The target is 3-hydroxylacyl-ACP dehydratase from Pseudomonadota.

Target sequence: MKAASPQLNHEAICRLLPHAGAMCLLEAVVEWDEQAIRCRAISHRAPDNPLRNTTGLPALSALEYGAQAMAVHGALLADAGPPRAGFLAAVRNLRVHRTELDDLNADLDITARSVMSDRNSSIYDLEVSAEGEPVLSARATVILQTEDDPT

Starting minibinder: GSYVIDEEIPVPTPLDGSSRLDLELIPLDDDDDDDRRRHILRMTYDYNGRVTESAQTVTVRRD

The predicted pose of the binder on its target:
Amino acid sequence: MKAASPQLNHEAICRLLPHAGAMCLLEAVVEWDEQAIRCRAISHRAPDNPLRNTTGLPALSALEYGAQAMAVHGALLADAGPPRAGFLAAVRNLRVHRTELDDLNADLDITARSVMSDRNSSIYDLEVSAEGEPVLSARATVILQTEDDPT
Amino acid sequence: GSYVIDEEIPVPTPLDGSSRLDLELIPLDDDDDDDRRRHILRMTYDYNGRVTESAQTVTVRRD
Repeated sequence: MKAASPQLNHEAICRLLPHAGAMCLLEAVVEWDEQAIRCRAISHRAPDNPLRNTTGLPALSALEYGAQAMAVHGALLADAGPPRAGFLAAVRNLRVHRTELDDLNADLDITARSVMSDRNSSIYDLEVSAEGEPVLSARATVILQTEDDPT
Repeated sequence: GSYVIDEEIPVPTPLDGSSRLDLELIPLDDDDDDDRRRHILRMTYDYNGRVTESAQTVTVRRD
């Protein structure tokens, strides 16, 4: 079992997630341990970001960034076992500090810290920021599935 | 400024595979309390052209 803080690049992250191409939103895992993961993203500036709408990239989209960070964290904690699909099931205490992400020149910083973990679910405190300025925070519930068959 | 939604917000679960989750917060014009206003939180996801929506009323509190 590893509690170390290895870094992962974009390619390594995308191998851990069910997302491909532009929907794999994270650029790097900067550090992680058994309780927390910190990620960096640059895709809020990408023109092909799938979460864009006609007015731009909504700041509420940072929840999907958080969901991917939590999924990567779960995959990293699952040492030698098969990967388990995880998805965002609920949020509480959602705090949003801006309307859009597309005018942020700085990288996104995504931190997810586990506050409770059961066999099939985890609760995280999620924070998304850019250069120390808050973007979004929430308490999030992730549900983990034990048998993940692609269809 | 910032705002808070204290309520628990269930998120519609994608069945499997890739999906994209879009969120929209729409104010309701039904009272004059400037630091607490009701909104519709609309959640839309699209999986290979299949669009599923949900909506719920939430109270948005300004800090």

All structures and outcomes here are computational predictions, and none has been measured in an experiment.

## Trial 1: positions 4 and 13

The binder's Val4 goes to Thr and Thr13 to His, in a starting design with no reliable pose from which to read contacts. The pair is expected to help and becomes the current lead. The binder now settles, with Thr4 grazing the target's Leu94 and Arg95, and His13 its Phe87 and Leu88. Such light contacts hardly explain the gain.

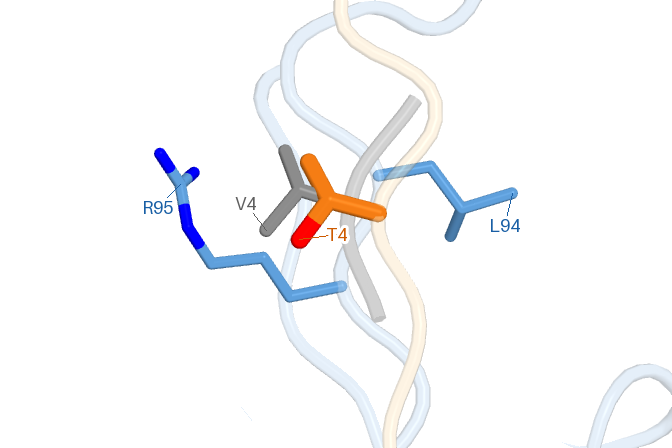
Val4 to Thr beside the target's Leu94 and Arg95, with the old side chain gray, the new one orange and target residues blue. In every panel, a dashed line is a polar contact in that particular model; a bond that most other predictions lack is treated as absent in the text.

## Trial 2: positions 19 and 21

Binder Ser19, which brushes the target's His19, Met23 and Glu64, goes to Glu, and Leu21, lightly against target Leu51 and Glu64, goes to Pro. This is expected to hurt and is dropped. No convincing pose remains. Proline may disrupt the binder's strand, or the new acid may repel Glu64.

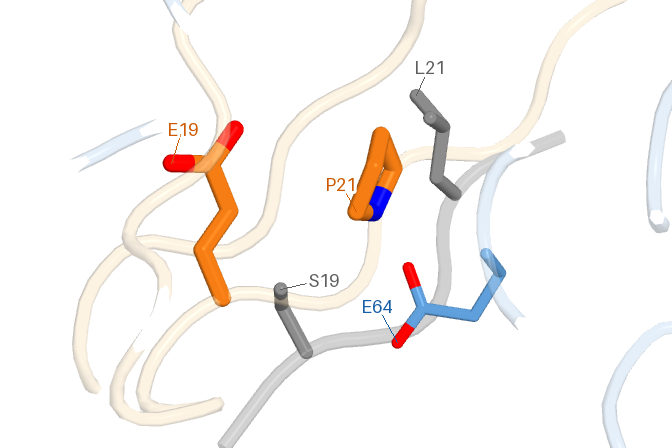
Leu21 to Pro and Ser19 to Glu near target Glu64.

## Trial 3: positions 8 and 14

The binder swaps are Glu8 to Val and Pro14 to Ile. Glu8 rests on target Ala90, while Pro14 skims Phe87. Little change is predicted, so the current lead stays. Val8 lies against target Arg92 and Ile14 against Phe87, apparently for no net benefit.

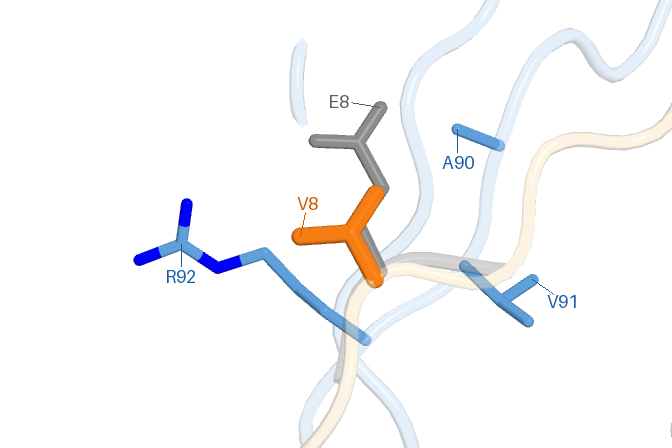
Glu8 to Val by target Ala90, Val91 and Arg92.

## Trial 4: position 13

Binder His13, in slight contact with target Phe87 and Leu88, goes to Phe. The swap is expected to be neutral and is not kept. Phe13 leans on Leu88 and hydrogen-bonds to it backbone to backbone, suggesting that either ring can serve here.

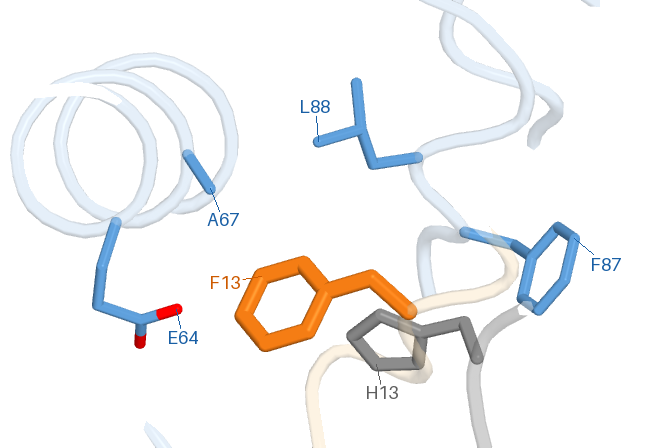
His13 to Phe among target Glu64, Ala67, Phe87 and Leu88.

## Trial 5: positions 8 and 9

Binder Glu8, on target Ala90, goes to Lys, and Ile9, whose backbone pairs with target Val91, goes to Gln. The swaps are expected to hurt and are set aside. The pose becomes uncertain, perhaps because lysine brings positive charge near target Arg92, or because glutamine suits an extended, nonpolar contact less well than isoleucine.

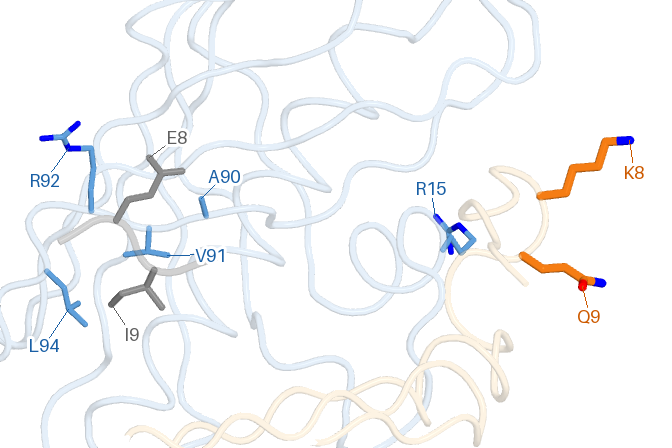
Ile9 to Gln and Glu8 to Lys, overlaid on the earlier pose near target Ala90, Val91, Arg92 and Leu94.

## Trial 6: positions 5 and 18

The binder's Ile5 goes to Ser and Ser18 to Asn. Ile5 meets target Leu94 through both backbone hydrogen bonding and packing, while Ser18 grazes target Pro18 and His19. This is expected to hurt badly, and the current lead stands. The model no longer places the binder reliably. Losing isoleucine's hydrophobic bulk is the likelier cause, though neither swap is tested alone.

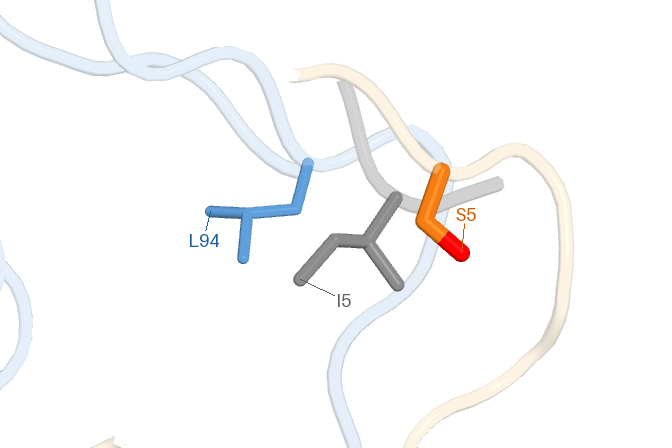
Ile5 to Ser against target Leu94.

## Trial 7: positions 4 and 13

Binder Thr4, skimming target Leu94 and Arg95, returns to Val, while His13, skimming Phe87 and Leu88, goes to Phe. No real difference is predicted, and neither is retained. Val4 rests on target Arg95 and Phe13 on Leu88. This variant differs from the start only at position 13, so a ring there probably mattered more than Thr4 in the first trial.

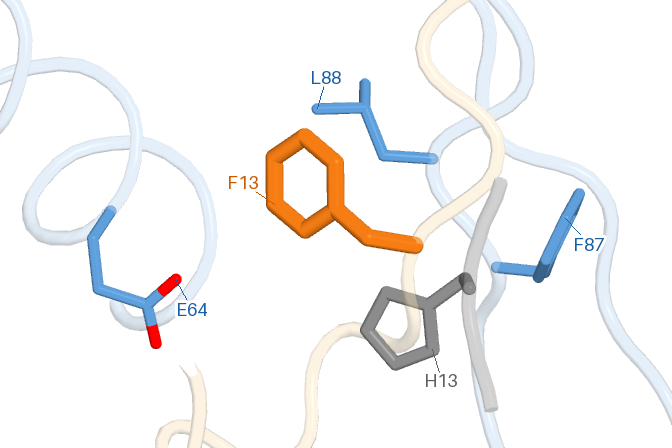
His13 to Phe near target Glu64, Phe87 and Leu88.

## Trial 8: positions 2 and 20

Binder Ser2 and Arg20 both go to Glu. Ser2 lies against target His97, while Arg20 hydrogen-bonds to the backbone of target Pro50 and covers Leu51. The pair is expected to hurt and is discarded. There is no dependable pose, plausibly because glutamate cannot donate arginine's hydrogen bond and adds negative charge near target Glu64.

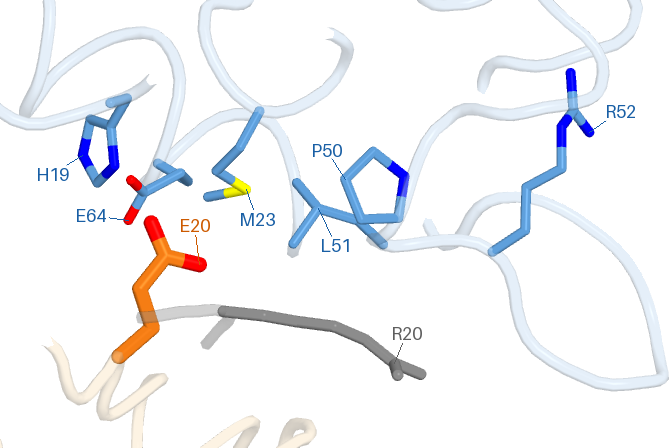
Arg20 to Glu, overlaid on the earlier pose near target Met23, Pro50, Leu51 and Glu64.

## Trial 9: positions 11 and 46

In the binder, Val11 goes to Leu and Asp46 to Thr. Val11 sits on target Leu88 and Ala89 and pairs with Ala89's backbone; Asp46 has no lasting target contact. These swaps are expected to help, giving a new current lead. Leu11 keeps the backbone bond and now spans Leu88 and Val91, so its longer reach may fill this hydrophobic patch better. Thr46 stays off the interface, but an indirect contribution is possible.

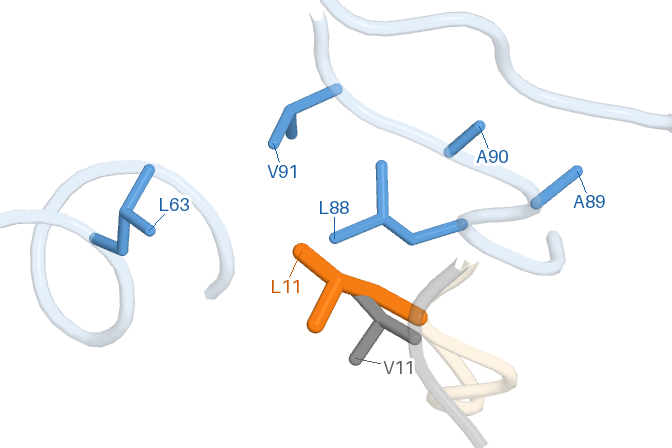
Val11 to Leu among target Leu63, Leu88, Ala89 and Val91.

## Trial 10: positions 7 and 15

Binder Glu7, glancing off target Val91 and Arg92, goes to Tyr, and Leu15 goes to Ile. Leu15 nestles among target Ala67, Ala71, Phe87, Leu88 and Val142, with a backbone bond to Gly86. A large loss is expected, so both are dropped. The binder has no settled placement. Isoleucine branches closer to the backbone and may not fit leucine's pocket, although Tyr7 could share the blame.

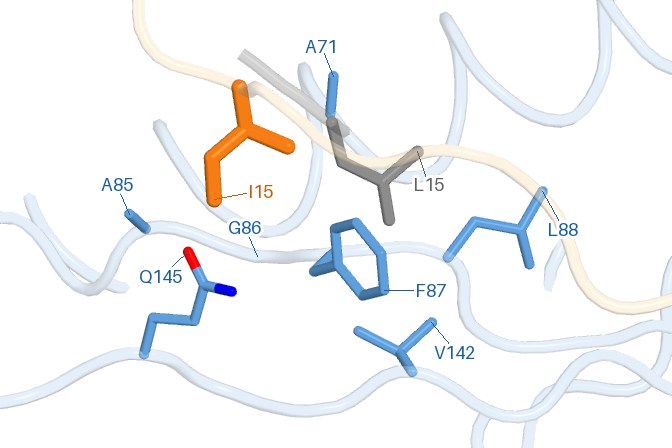
Leu15 to Ile, overlaid on the earlier pose among target Ala71, Gly86, Phe87, Leu88 and Val142.

## Trial 11: position 18

Binder Ser18, now without a steady target contact, goes to Asp. This single swap is expected to help and joins the current lead. Asp18 only brushes target His19. An attraction to that histidine or a steadier binder loop is conceivable, but the contacts do not settle it.

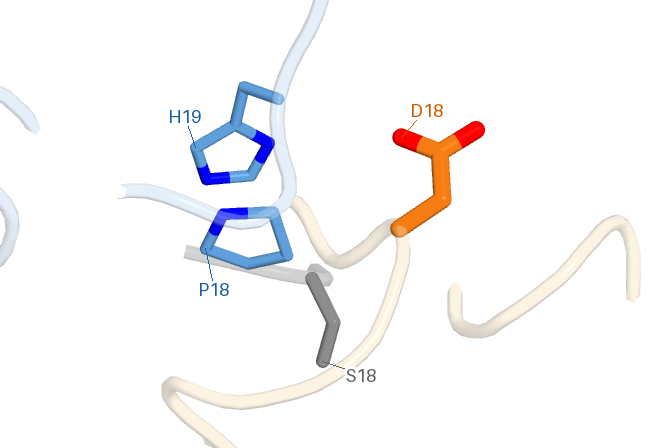
Ser18 to Asp beside target Pro18 and His19.

## Trial 12: positions 3 and 19

Binder Tyr3, which packs against target Val96 and pairs with its backbone, goes to Val. Ser19, lightly touching target His19, Met23 and Glu64, goes to Asp. Together they are expected to hurt considerably and are rejected. Val3 keeps the backbone bond but loses the packing, while Asp19's backbone bonds to target His19 and binder Pro14 meets Phe87. The missing ring may be costly, as may another acid near Glu64.

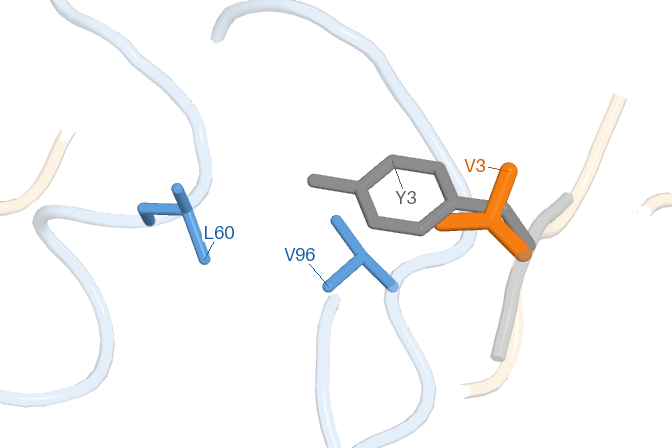
Tyr3 to Val near target Leu60 and Val96.

## Trial 13: positions 9 and 20

The binder's Ile9 goes to Glu and Arg20 to Thr. Ile9 now both pairs with and packs against target Val91, and Arg20 lies across target Met23 and Leu51. The expected harm is large, and the current lead is unchanged. No trustworthy pose emerges. Both swaps probably remove useful nonpolar contact, since even arginine has a long hydrocarbon stem.

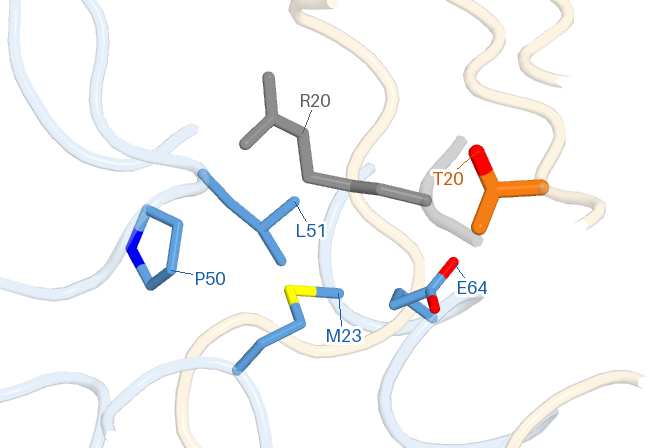
Arg20 to Thr, overlaid on the earlier pose near target Met23, Pro50, Leu51 and Glu64.

## Trial 14: position 6

Binder Asp6, at the fringe of target Arg92 and Asn93, goes to Glu. Predicted binding is about the same, so Asp6 stays. Glu6 makes no persistent contact, though binder Glu8 now rests on Arg92. The length of this acid seems unimportant.

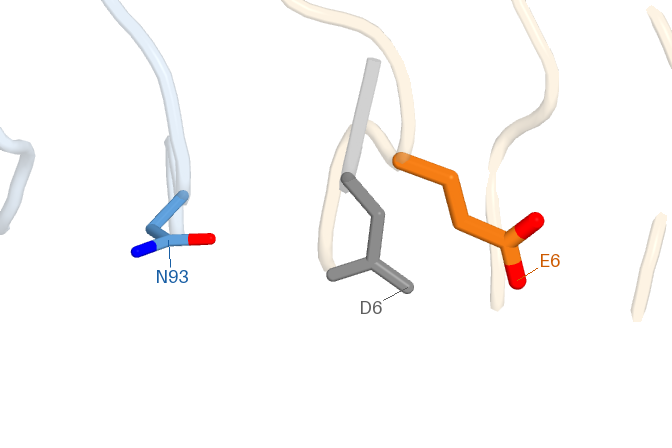
Asp6 to Glu near target Asn93.

## Trial 15: positions 6 and 8

Binder Asp6, grazing target Arg92 and Asn93, goes to Tyr, and Glu8, on target Ala90, goes to Asp. The combination is expected to hurt and is not adopted. Tyr6 skims Asn93, Asp8 shifts onto Arg92, and binder Ile9 gains contact with target Leu94. These contacts give no clear explanation, though having one fewer acid near Arg92 might matter.

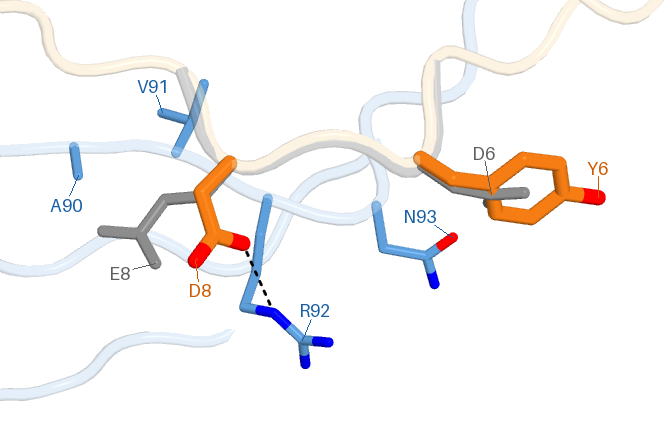
Glu8 to Asp and Asp6 to Tyr along target Ala90, Val91, Arg92 and Asn93.

## Trial 16: positions 16 and 21

Binder Asp16, against target Ala85, goes to Ser, and Leu21, whose backbone bonds to target Glu64, goes to Lys. This is expected to hurt severely and is abandoned. Ser16 brushes target Pro18 and His19, Lys21 touches Met23 and forms a salt bridge with Glu64, and binder Pro14 meets Phe87. However, binder Arg20 leaves target Met23 and Leu51, and binder Leu23 leaves Leu63. The new charge pair apparently cannot repay that lost packing.

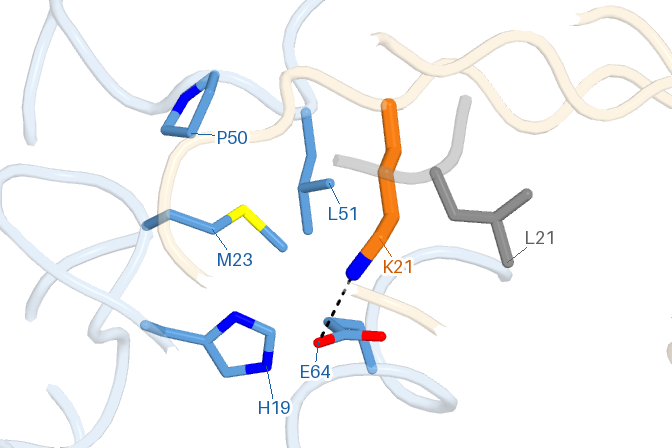
Leu21 to Lys near target Met23, Leu51 and Glu64, with the old binder overlaid on the new pose.

## Trial 17: positions 12 and 22

The binder's Pro12 goes to Arg and Asp22 to Gln. Pro12 skims target Phe87, Leu88 and Ala89, and Asp22 skims Leu51. The swaps are expected to help, and both enter the current lead. Contacts stay light, Arg12 with Phe87 and Leu88, and Gln22 with target Pro50 and Leu51. Elsewhere, binder Glu8 gains a salt bridge to target Arg92, so the benefit may come from a subtle reseating of the loop.

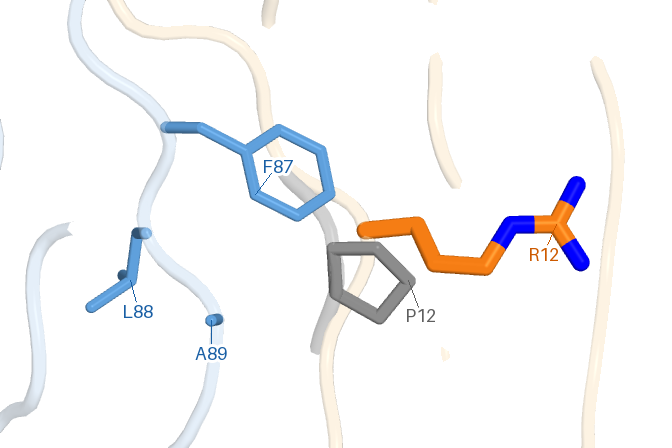
Pro12 to Arg beside target Phe87, Leu88 and Ala89.

## Trial 18: position 50

Binder Arg50, on a strand with no sustained target contact, goes to Val. The swap is expected to hurt, so arginine remains. Val50 makes no steady contact either, leaving the interface without an explanation; the binder's own fold or charge may be responsible.

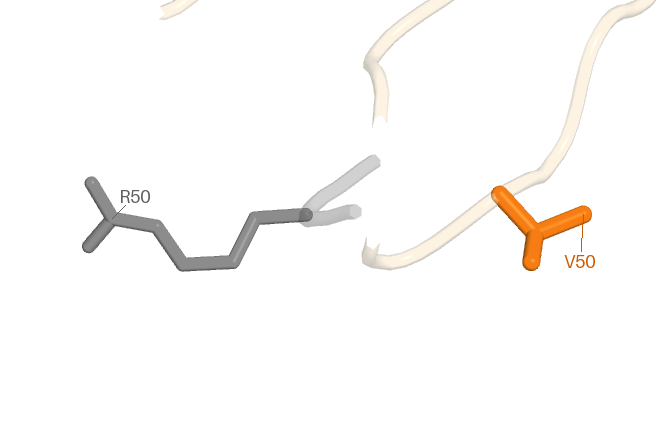
Arg50 to Val, with the old binder overlaid on the new pose and no target residue close enough to draw.

## Trial 19: positions 21 and 25

Binder Leu21, bonded through its backbone to target Glu64, goes to Ala, and Leu25, just touching target Leu60, goes to Phe. They are expected to hurt greatly and are left out. Ala21 keeps the bond, Phe25 presses on Leu60 and binder Glu8 packs against Arg92, but binder Leu15 loses target Ala67. Removing bulk at one position and adding it at another may shift Leu15 in its pocket.

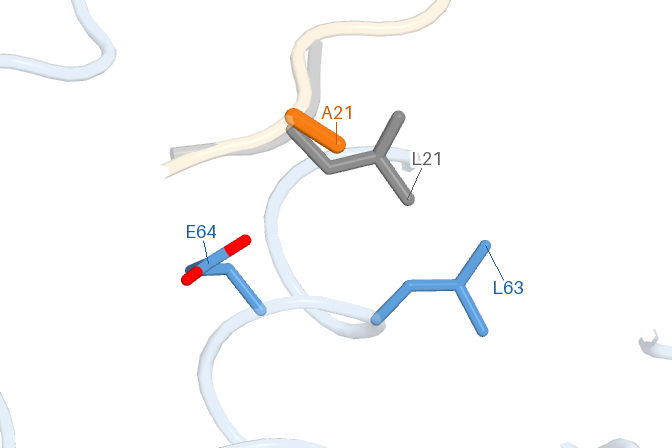
Leu21 to Ala near target Leu63 and Glu64.

## What this target wants from a binder

The best design comes from trial 17 and carries Thr4, Leu11, Arg12, His13, Asp18, Gln22 and Thr46. It has a confidently modelled interface and is predicted to bind far better than the start.

Final sequence: GSYTIDEEIPLRHPLDGDSRLQLELIPLDDDDDDDRRRHILRMTYTYNGRVTESAQTVTVRRD

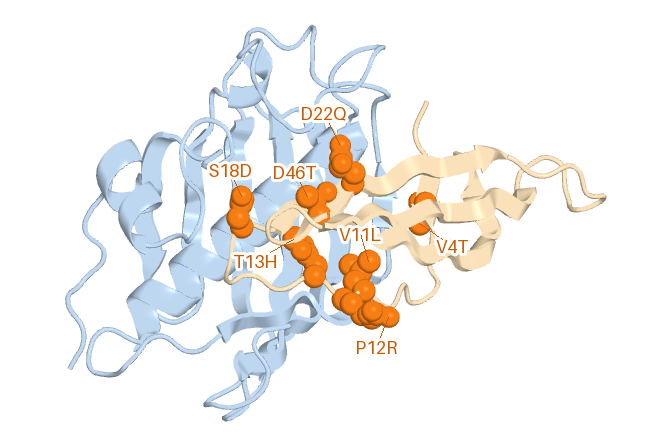
The final complex, with the target pale blue, the binder pale orange and side chains that differ from the start as orange spheres.

The predictions favor an extended binder segment running along the target's strands. Binder Tyr3, Ile5, Ile9, Leu11, His13 and Leu15 make backbone hydrogen bonds to target Val96, Leu94, Val91, Ala89, Leu88 and Gly86, respectively. The favored side chains are an aromatic at 3, bulky aliphatics at 5, 9 and 11, a ring at 13, and leucine at 15, in the pocket by target Ala67, Phe87 and Val142.

A second binder strand adds Arg20 across target Met23 and Leu51, Leu21 with its backbone bonded to Glu64, and Leu23 on Leu60 and Leu63. Polar links complete the interface: binder Ser2 to target His97, Glu8 to Arg92, and His13 to Glu64. The models also prefer Asp18 to serine and Arg50 to valine in the binder, for reasons the contacts leave open.

The predictions argue against shrinking the binder's hydrophobic anchors or making them polar, putting an acid at 19, and replacing Leu15, Arg20 or Leu21. Those warnings rest on paired swaps, so individual blame is uncertain. A new contact or salt bridge does not appear worthwhile when established packing is lost along with it.